The binder covers a surface of the bacterial IS66 family accessory protein TnpB where a valine-rich helix lies among loops bearing polar and charged side chains. Every statement about binding here is drawn from computed structures, and nothing is measured.

Target sequence: MIQVPAQASVFVMHESVSFRNGIDGLAAVARVVLGQVPMSGAFFVFRNRGRHMLRILYYDGGGFWLCTRRLSKGRFSNWPTGDGTQPCSPLLARDLQVLIWGGDPSSCSFPELWRKIA

Starting nanobody (VHH): EVQLVESGGGLVQPGGSLTLSCAASGFTISSYSMAWYRQAPGKKRELVAGIDTEGTLFYMDSVKGRFTISRDNAKNSVYLQMNSLRAEDTAVYYCAAIDPKRLPYAYWGQGTLVTVSS

Predicted complex (target, then binder):
Amino acid sequence: MIQVPAQASVFVMHESVSFRNGIDGLAAVARVVLGQVPMSGAFFVFRNRGRHMLRILYYDGGGFWLCTRRLSKGRFSNWPTGDGTQPCSPLLARDLQVLIWGGDPSSCSFPELWRKIA
Amino acid sequence: EVQLVESGGGLVQPGGSLTLSCAASGFTISSYSMAWYRQAPGKKRELVAGIDTEGTLFYMDSVKGRFTISRDNAKNSVYLQMNSLRAEDTAVYYCAAIDPKRLPYAYWGQGTLVTVSS
Repeated sequence: MIQVPAQASVFVMHESVSFRNGIDGLAAVARVVLGQVPMSGAFFVFRNRGRHMLRILYYDGGGFWLCTRRLSKGRFSNWPTGDGTQPCSPLLARDLQVLIWGGDPSSCSFPELWRKIA
Repeated sequence: EVQLVESGGGLVQPGGSLTLSCAASGFTISSYSMAWYRQAPGKKRELVAGIDTEGTLFYMDSVKGRFTISRDNAKNSVYLQMNSLRAEDTAVYYCAAIDPKRLPYAYWGQGTLVTVSS
């Protein structure tokens, strides 16, 4: 199971993409569409056109990983879509876990990320 | 201040061609991934094509083989050559610049209307 560090940068692309794109194709999407460096260590999340699969692309310093999750039933219906003016949404690592299970990160209530330092 | 101005839209018959231009001012596109989006009446804005700072290209499947994106950093401009136009290509076309330092922020133009009609 993929482990996403709590402070990792996570970018979820709003548009669905063809999963005929492999590692190189999705790295090109991250670079060209999202304006990100594919080898930065950020986690790039994509949904297929059928909306029943997601993929996560990331570079660990020595290679790329492309993780695929296919839902047994249903679709990723609570996908971040923004207001149509941005190509992607940044997520916290915890929000990605909710999304991976087909949940809605915007409906979740969490403790504060950081406490006040005395 | 920062502006993207699209031009070249118009009325064209199915099978025809148009070249869209996007002129940038207030910033230099050389450090930006550039993209074209379109919005048909009653639909959400959708990605069409993108080009990064090194010339890497990305096209959505619906336009691959028919549209060509290019950039001219010396003229601070981006172009979209549209060939074999179809009625479903009718939309307002927007130029976007992906800000690499303020992700997921993008600068948007005002749009140029393309109508493909018999």

Numbering runs sequentially along each chain. Target residues are marked as such, and all others belong to the binder. Each round mutates the baseline, the best design so far.

## Round 1

In CDR2, Asp52 contacts target Val32 and forms a salt bridge with target Arg31. In CDR3, Pro104 rests against target Gln86, Cys88 and Pro90. What do Asp52→Tyr and Pro104→Ile do together?

Result: Predicted affinity falls. No reliable pose emerges to show which mutation is responsible.

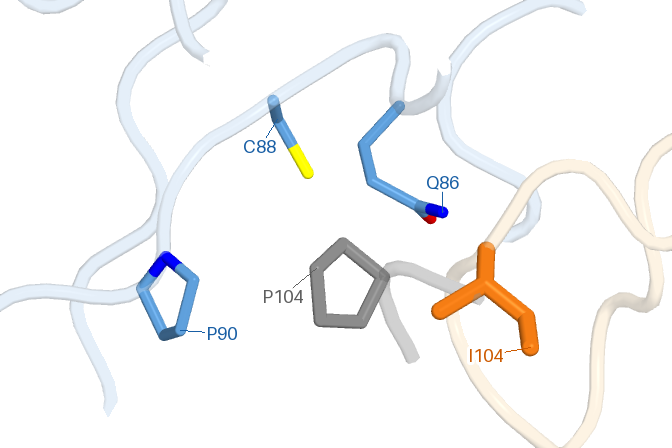
Pro104→Ile beside target Gln86, Cys88 and Pro90, with the old side chain gray, the new one orange and target residues blue. Dashes in these pictures mark polar contacts in a single prediction; some don't hold up in repeat predictions, and the text doesn't count them.

## Round 2

Phe58 (CDR2) lies on target Val29 and Val32, while Tyr105 (CDR3) grazes target Gln86. How do Phe58→Ser and Tyr105→Arg fare?

Result: The pair lowers predicted affinity and leaves the pose uncertain. Losing either aromatic ring could cost packing.

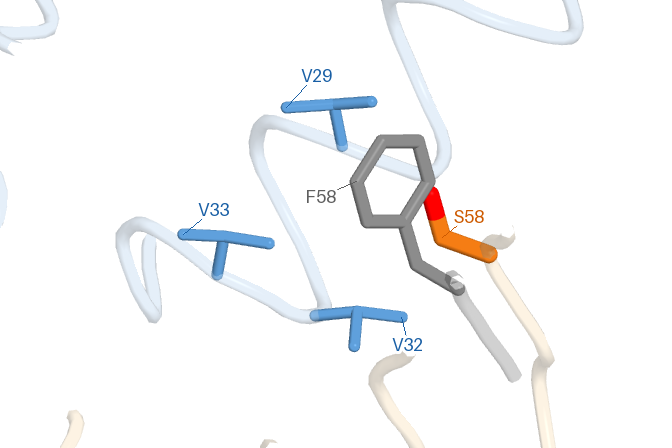
Phe58→Ser near target Val29, Val32 and Val33.

## Round 3

Gly50 (CDR2) just reaches target Val32. What follows from Gly50→Asn?

Result: Predicted affinity drops, with no dependable pose. A polar amide may suit this nonpolar neighborhood poorly.

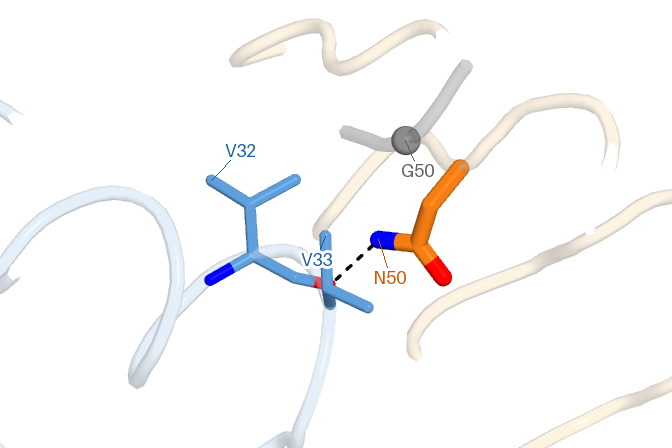
Gly50→Asn near target Val32 and Val33.

## Round 4

Pro104 still sits against target Gln86, Cys88 and Pro90. What does Pro104→Ser do?

Result: Predicted affinity rises sharply, and Ser104 enters the baseline. The serine only brushes target Thr85, Gln86 and Pro87, but Tyr105 now packs against them and makes a backbone-to-backbone hydrogen bond with target Thr85. Removing proline's constraint probably lets CDR3 settle along this loop. Elsewhere, Asp52 loses its salt bridge, Ser33 shifts its hydrogen bond from the backbone of target Arg31 to that of target Val32, and Tyr37 meets target Glu15.

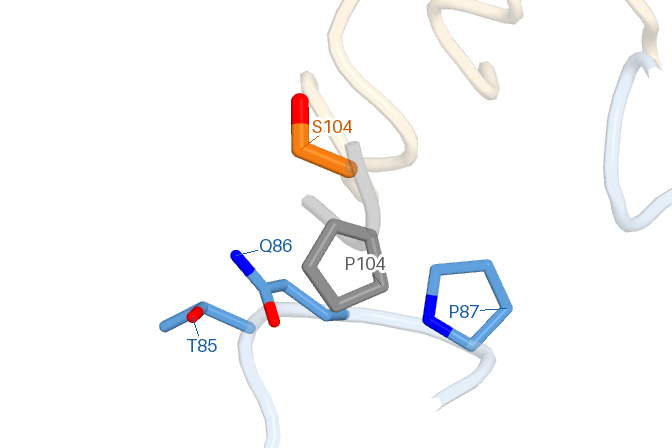
Pro104→Ser near target Thr85, Gln86 and Pro87, with the old binder overlaid on the new pose.

## Round 5

Ile51 (CDR2) skims target Val32, and Tyr105 lies along target Thr85 to Pro87. What happens with Ile51→Leu and Tyr105→Asp?

Result: Predicted affinity falls steeply, and the pose is unresolved. Aspartate probably cannot replace the ring's packing, though Leu51 may contribute.

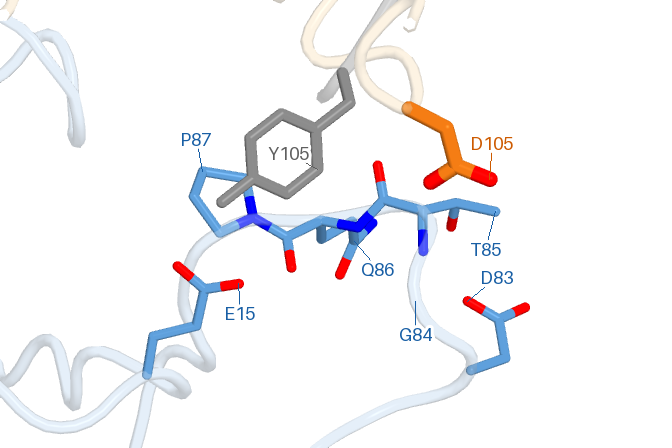
Tyr105→Asp overlaid on the baseline pose, near target Thr85, Gln86 and Pro87.

## Round 6

Tyr59 (CDR2) lightly touches target Asn21. What is the effect of Tyr59→Leu?

Result: Predicted affinity holds about level, and the baseline keeps Tyr59. Leucine makes the same glancing contact, suggesting that the ring adds little.

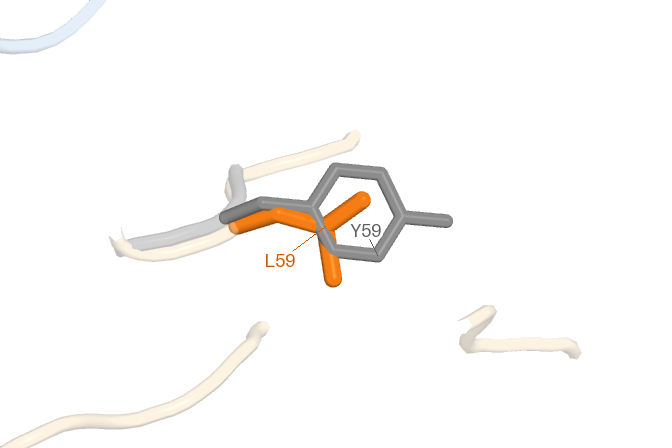
Tyr59→Leu, with no target residue close enough to draw.

## Round 7

Asp52 leans on target Arg31 and Val32, and Tyr105 on target Thr85 to Pro87. Where do Asp52→Ser and Tyr105→Ser lead?

Result: There is a large fall in predicted affinity, without a trustworthy pose. Loss of the tyrosine's broad surface is plausible as a cause, but is not isolated.

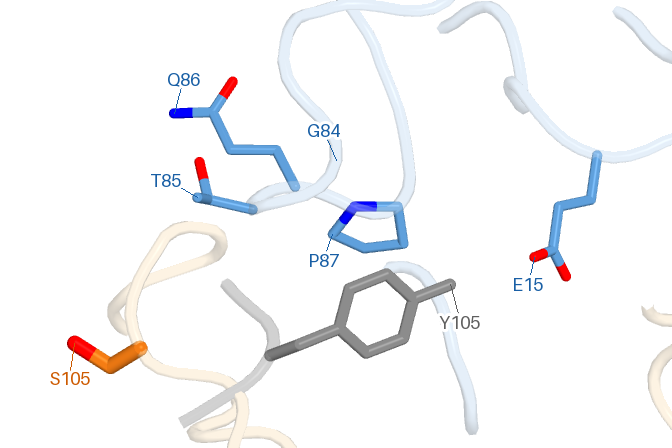
Tyr105→Ser overlaid on the baseline pose, near target Thr85, Gln86 and Pro87.

## Round 8

Gly50 grazes target Val32, while Tyr105 lines the loop around target Thr85. What comes of Gly50→Tyr with Tyr105→Val?

Result: Predicted affinity falls heavily. In a different pose, Tyr50 covers target Val29, Val32 and Val33, while Val105 has no lasting contact. The new helix packing apparently cannot offset what is lost.

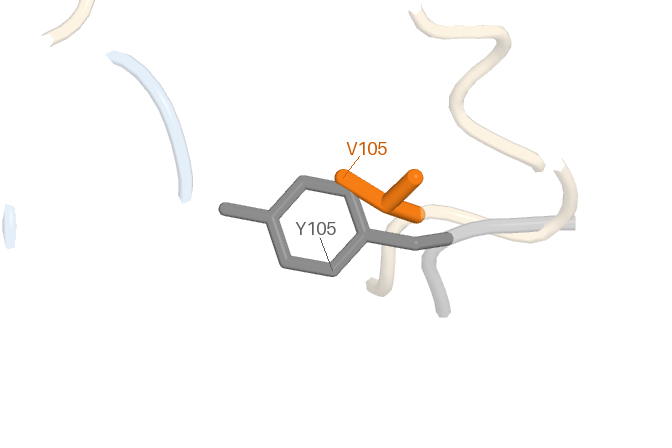
Tyr105→Val, with the old binder overlaid on the new pose and no target residue near enough to draw.

## Round 9

Phe58 now covers target Asn21, Gly25, Ala28 and Val29, and Ser104 brushes target Thr85 to Pro87. How do Phe58→Ser and Ser104→Gly compare?

Result: Predicted affinity is much lower, and the placement unreliable. Serine may leave the helix uncovered, or glycine may loosen CDR3 too much.

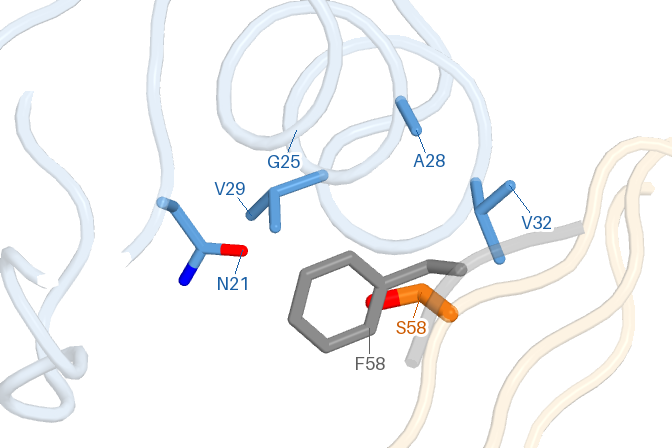
Phe58→Ser near target Asn21, Gly25, Ala28 and Val29.

## Round 10

Thr56 (CDR2) contacts target Arg31 and Val32. Leu103 (CDR3) loosely meets a patch including target Phe11, Leu34 and Pro87. What about Thr56→Gln with Leu103→Gln?

Result: Predicted affinity falls sharply, with no settled pose. Glutamine may be too long at 56 or too polar at 103.

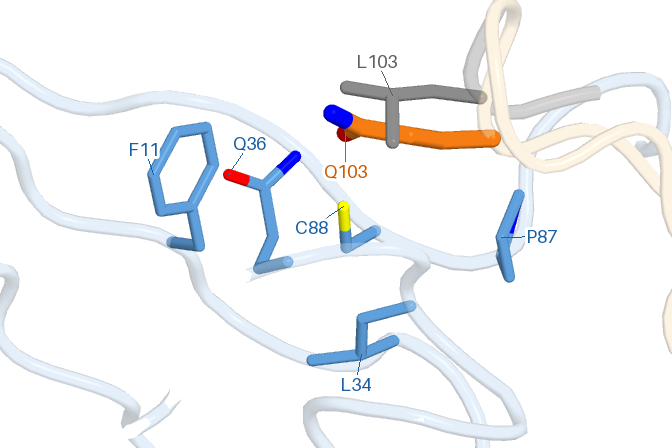
Leu103→Gln near target Phe11, Leu34 and Pro87.

## Round 11

Thr56 rests on target Arg31 and Val32, and Pro100 (CDR3) skims target Leu34 and Gly35. What do Thr56→Gln and Pro100→Tyr bring?

Result: They greatly reduce predicted affinity, and no pose is convincing. Disturbed helix packing or a reshaped CDR3 could be responsible.

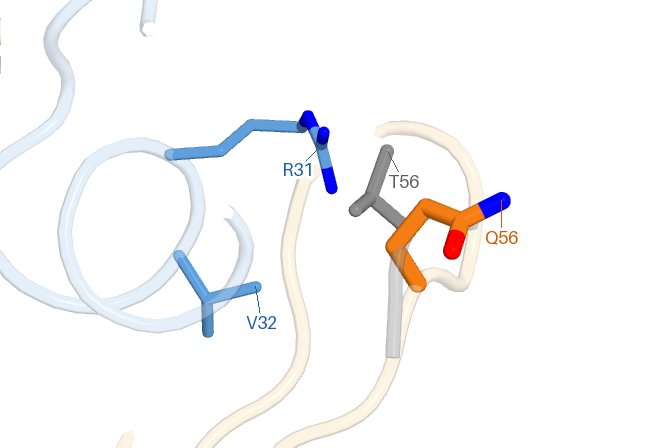
Thr56→Gln beside target Arg31 and Val32.

## Round 12

Ile51 makes only marginal contact with target Val32. How does Ile51→Phe fare?

Result: Predicted affinity falls a long way, and the pose is uncertain. The contacts do not explain this, though a bulkier residue might distort CDR2.

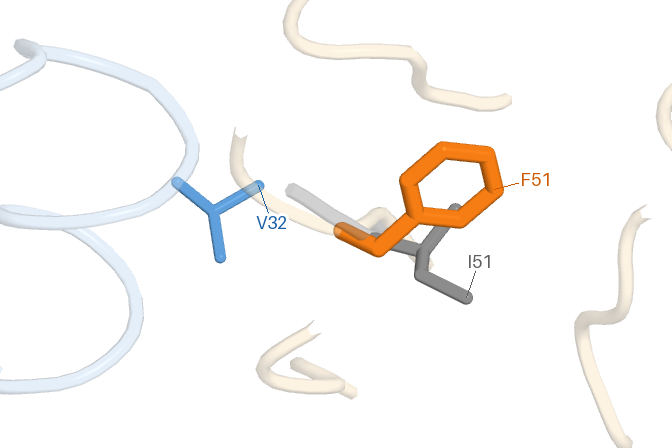
Ile51→Phe overlaid on the baseline pose, near target Val32.

## Round 13

Pro100 grazes target Leu34 and Gly35, and Ser104 grazes target Thr85 to Pro87. What follows from Pro100→Glu and Ser104→Phe?

Result: A steep fall in predicted affinity comes with no reliable pose. CDR3 may need proline's stiffness at 100, or may accommodate a ring poorly at 104.

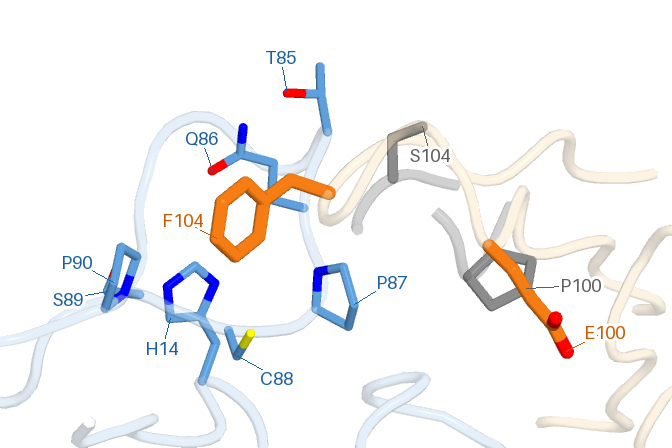
Ser104→Phe and Pro100→Glu overlaid on the baseline pose, near target His14 and Thr85 to Pro90.

## Round 14

Leu103 just reaches the patch around target Phe11, Leu34 and Pro87. What does Leu103→Val do?

Result: Predicted affinity drops greatly, leaving the placement unclear. Valine is also nonpolar, so its shorter reach is a likely cause.

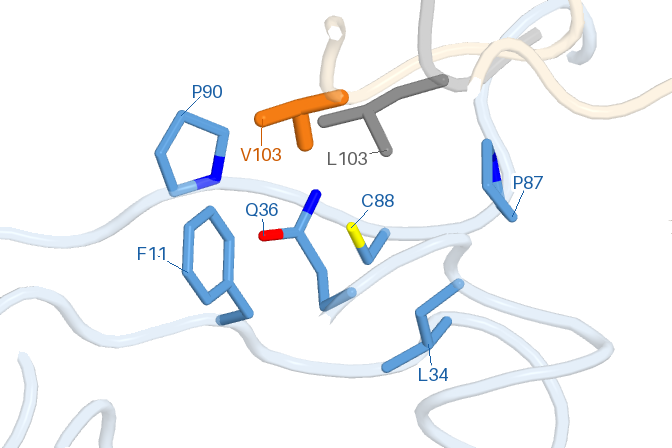
Leu103→Val near target Phe11, Leu34 and Pro87.

## Round 15

Asp52 sits against target Arg31 and Val32, and Ser104 skims target Thr85 to Pro87. What happens with Asp52→Ser and Ser104→Arg?

Result: Predicted affinity rises, and both mutations join the baseline. Ser52 retains contact with target Val32, while Arg104 touches the loop only lightly. Glu54 gains a salt bridge to target Arg31, and Thr56 reaches target Ala28. These indirect gains may explain the rise, but neither mutation can be credited alone.

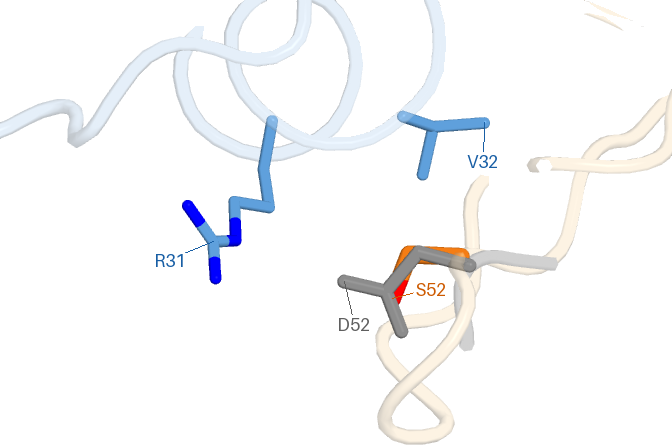
Asp52→Ser beside target Arg31 and Val32.

## Round 16

Glu54 (CDR2) pairs with the positive charge of target Arg31. What is the effect of Glu54→Trp?

Result: Predicted affinity falls sharply. Trp54 finds no stable contact, and Ser33 stops packing against target Val32. The lost salt bridge is the likely cause.

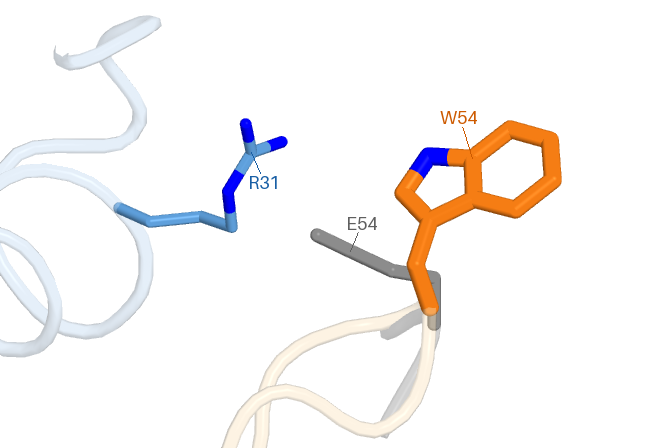
Glu54→Trp beside target Arg31.

## Round 17

Glu54 bridges to target Arg31, and Leu103 remains loosely placed near target Leu34 and Pro87. How do Glu54→Asp and Leu103→Ile fare?

Result: Together they raise predicted affinity, and the baseline takes both. Asp54 keeps the salt bridge, Ile103 packs against target Leu34 and Pro87, and Arg104 hydrogen-bonds to target Thr85, where Tyr105 loses its packing. Isoleucine's branching may fit the patch better, though the shorter acid could also help.

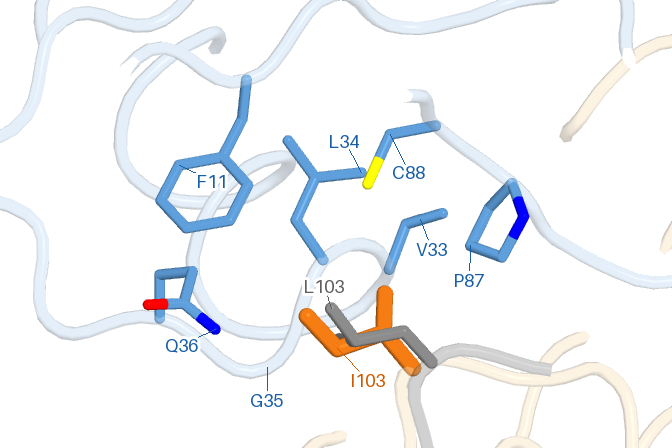
Leu103→Ile near target Phe11, Leu34 and Pro87.

## Round 18

Leu57 (CDR2) brushes target Ala28, and Ile103 sits on target Leu34 and Pro87. Where do Leu57→Phe and Ile103→Gln lead?

Result: Predicted affinity falls far below the baseline's. Phe57 only grazes target Ala28 and Val32, and Gln103 meets its patch loosely. Lost nonpolar packing at 103 probably outweighs the contacts regained by Tyr37 and Tyr105, although Phe57 may share the blame.

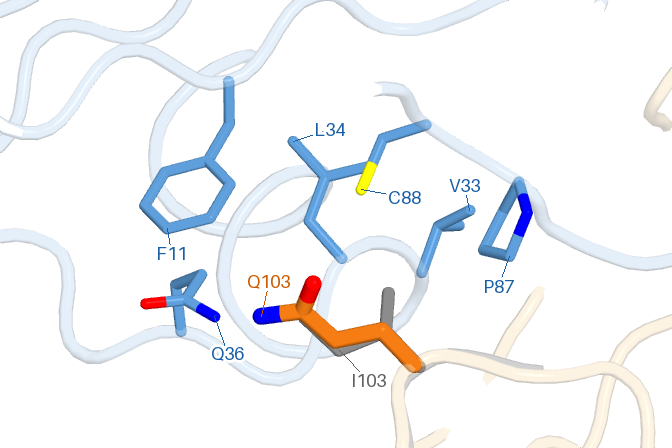
Ile103→Gln near target Phe11, Leu34 and Pro87.

## What the predictions favor

The best design comes from round 17, with predicted affinity far above the start's and a confidently modelled interface. Its net mutations are Asp52→Ser, Glu54→Asp, Leu103→Ile and Pro104→Arg.

Final sequence: EVQLVESGGGLVQPGGSLTLSCAASGFTISSYSMAWYRQAPGKKRELVAGISTDGTLFYMDSVKGRFTISRDNAKNSVYLQMNSLRAEDTAVYYCAAIDPKRIRYAYWGQGTLVTVSS

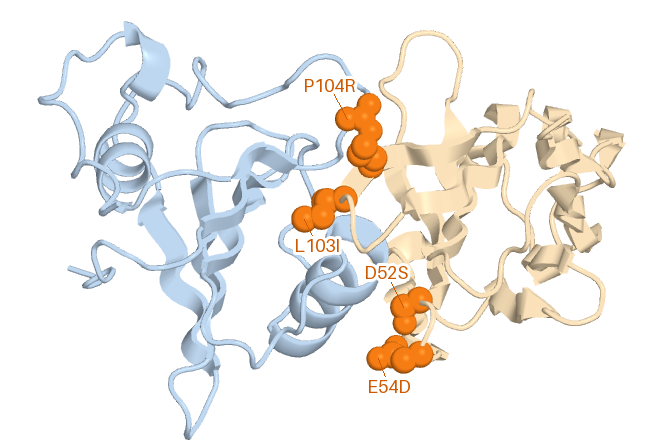
The final complex, with the target pale blue, the binder pale orange and side chains that differ from the start as orange spheres.

On the target helix, the predictions favor aromatic Phe58 over target Gly25, Ala28 and Val29, with compact Ser33, Ser52 and Thr56 around target Val32 and nonpolar Ile98 on target Val33. Complementary charges accompany this packing: an acid at 54 pairs with target Arg31, and framework Arg45 with target Glu15.

In CDR3, they favor a nonpolar residue at 103 long enough to reach target Leu34 and Pro87, a polar serine or arginine at 104, and Tyr105 lying along target Gln86 and Pro87 with its backbone hydrogen-bonded to target Thr85.

Single mutations argue against proline at 104, valine at 103, asparagine at 50, phenylalanine at 51 and tryptophan at 54. With less certainty, because the evidence comes from pairs, the predictions also disfavor glutamine at 56 or 103 and the loss of Phe58, Pro100 or Tyr105.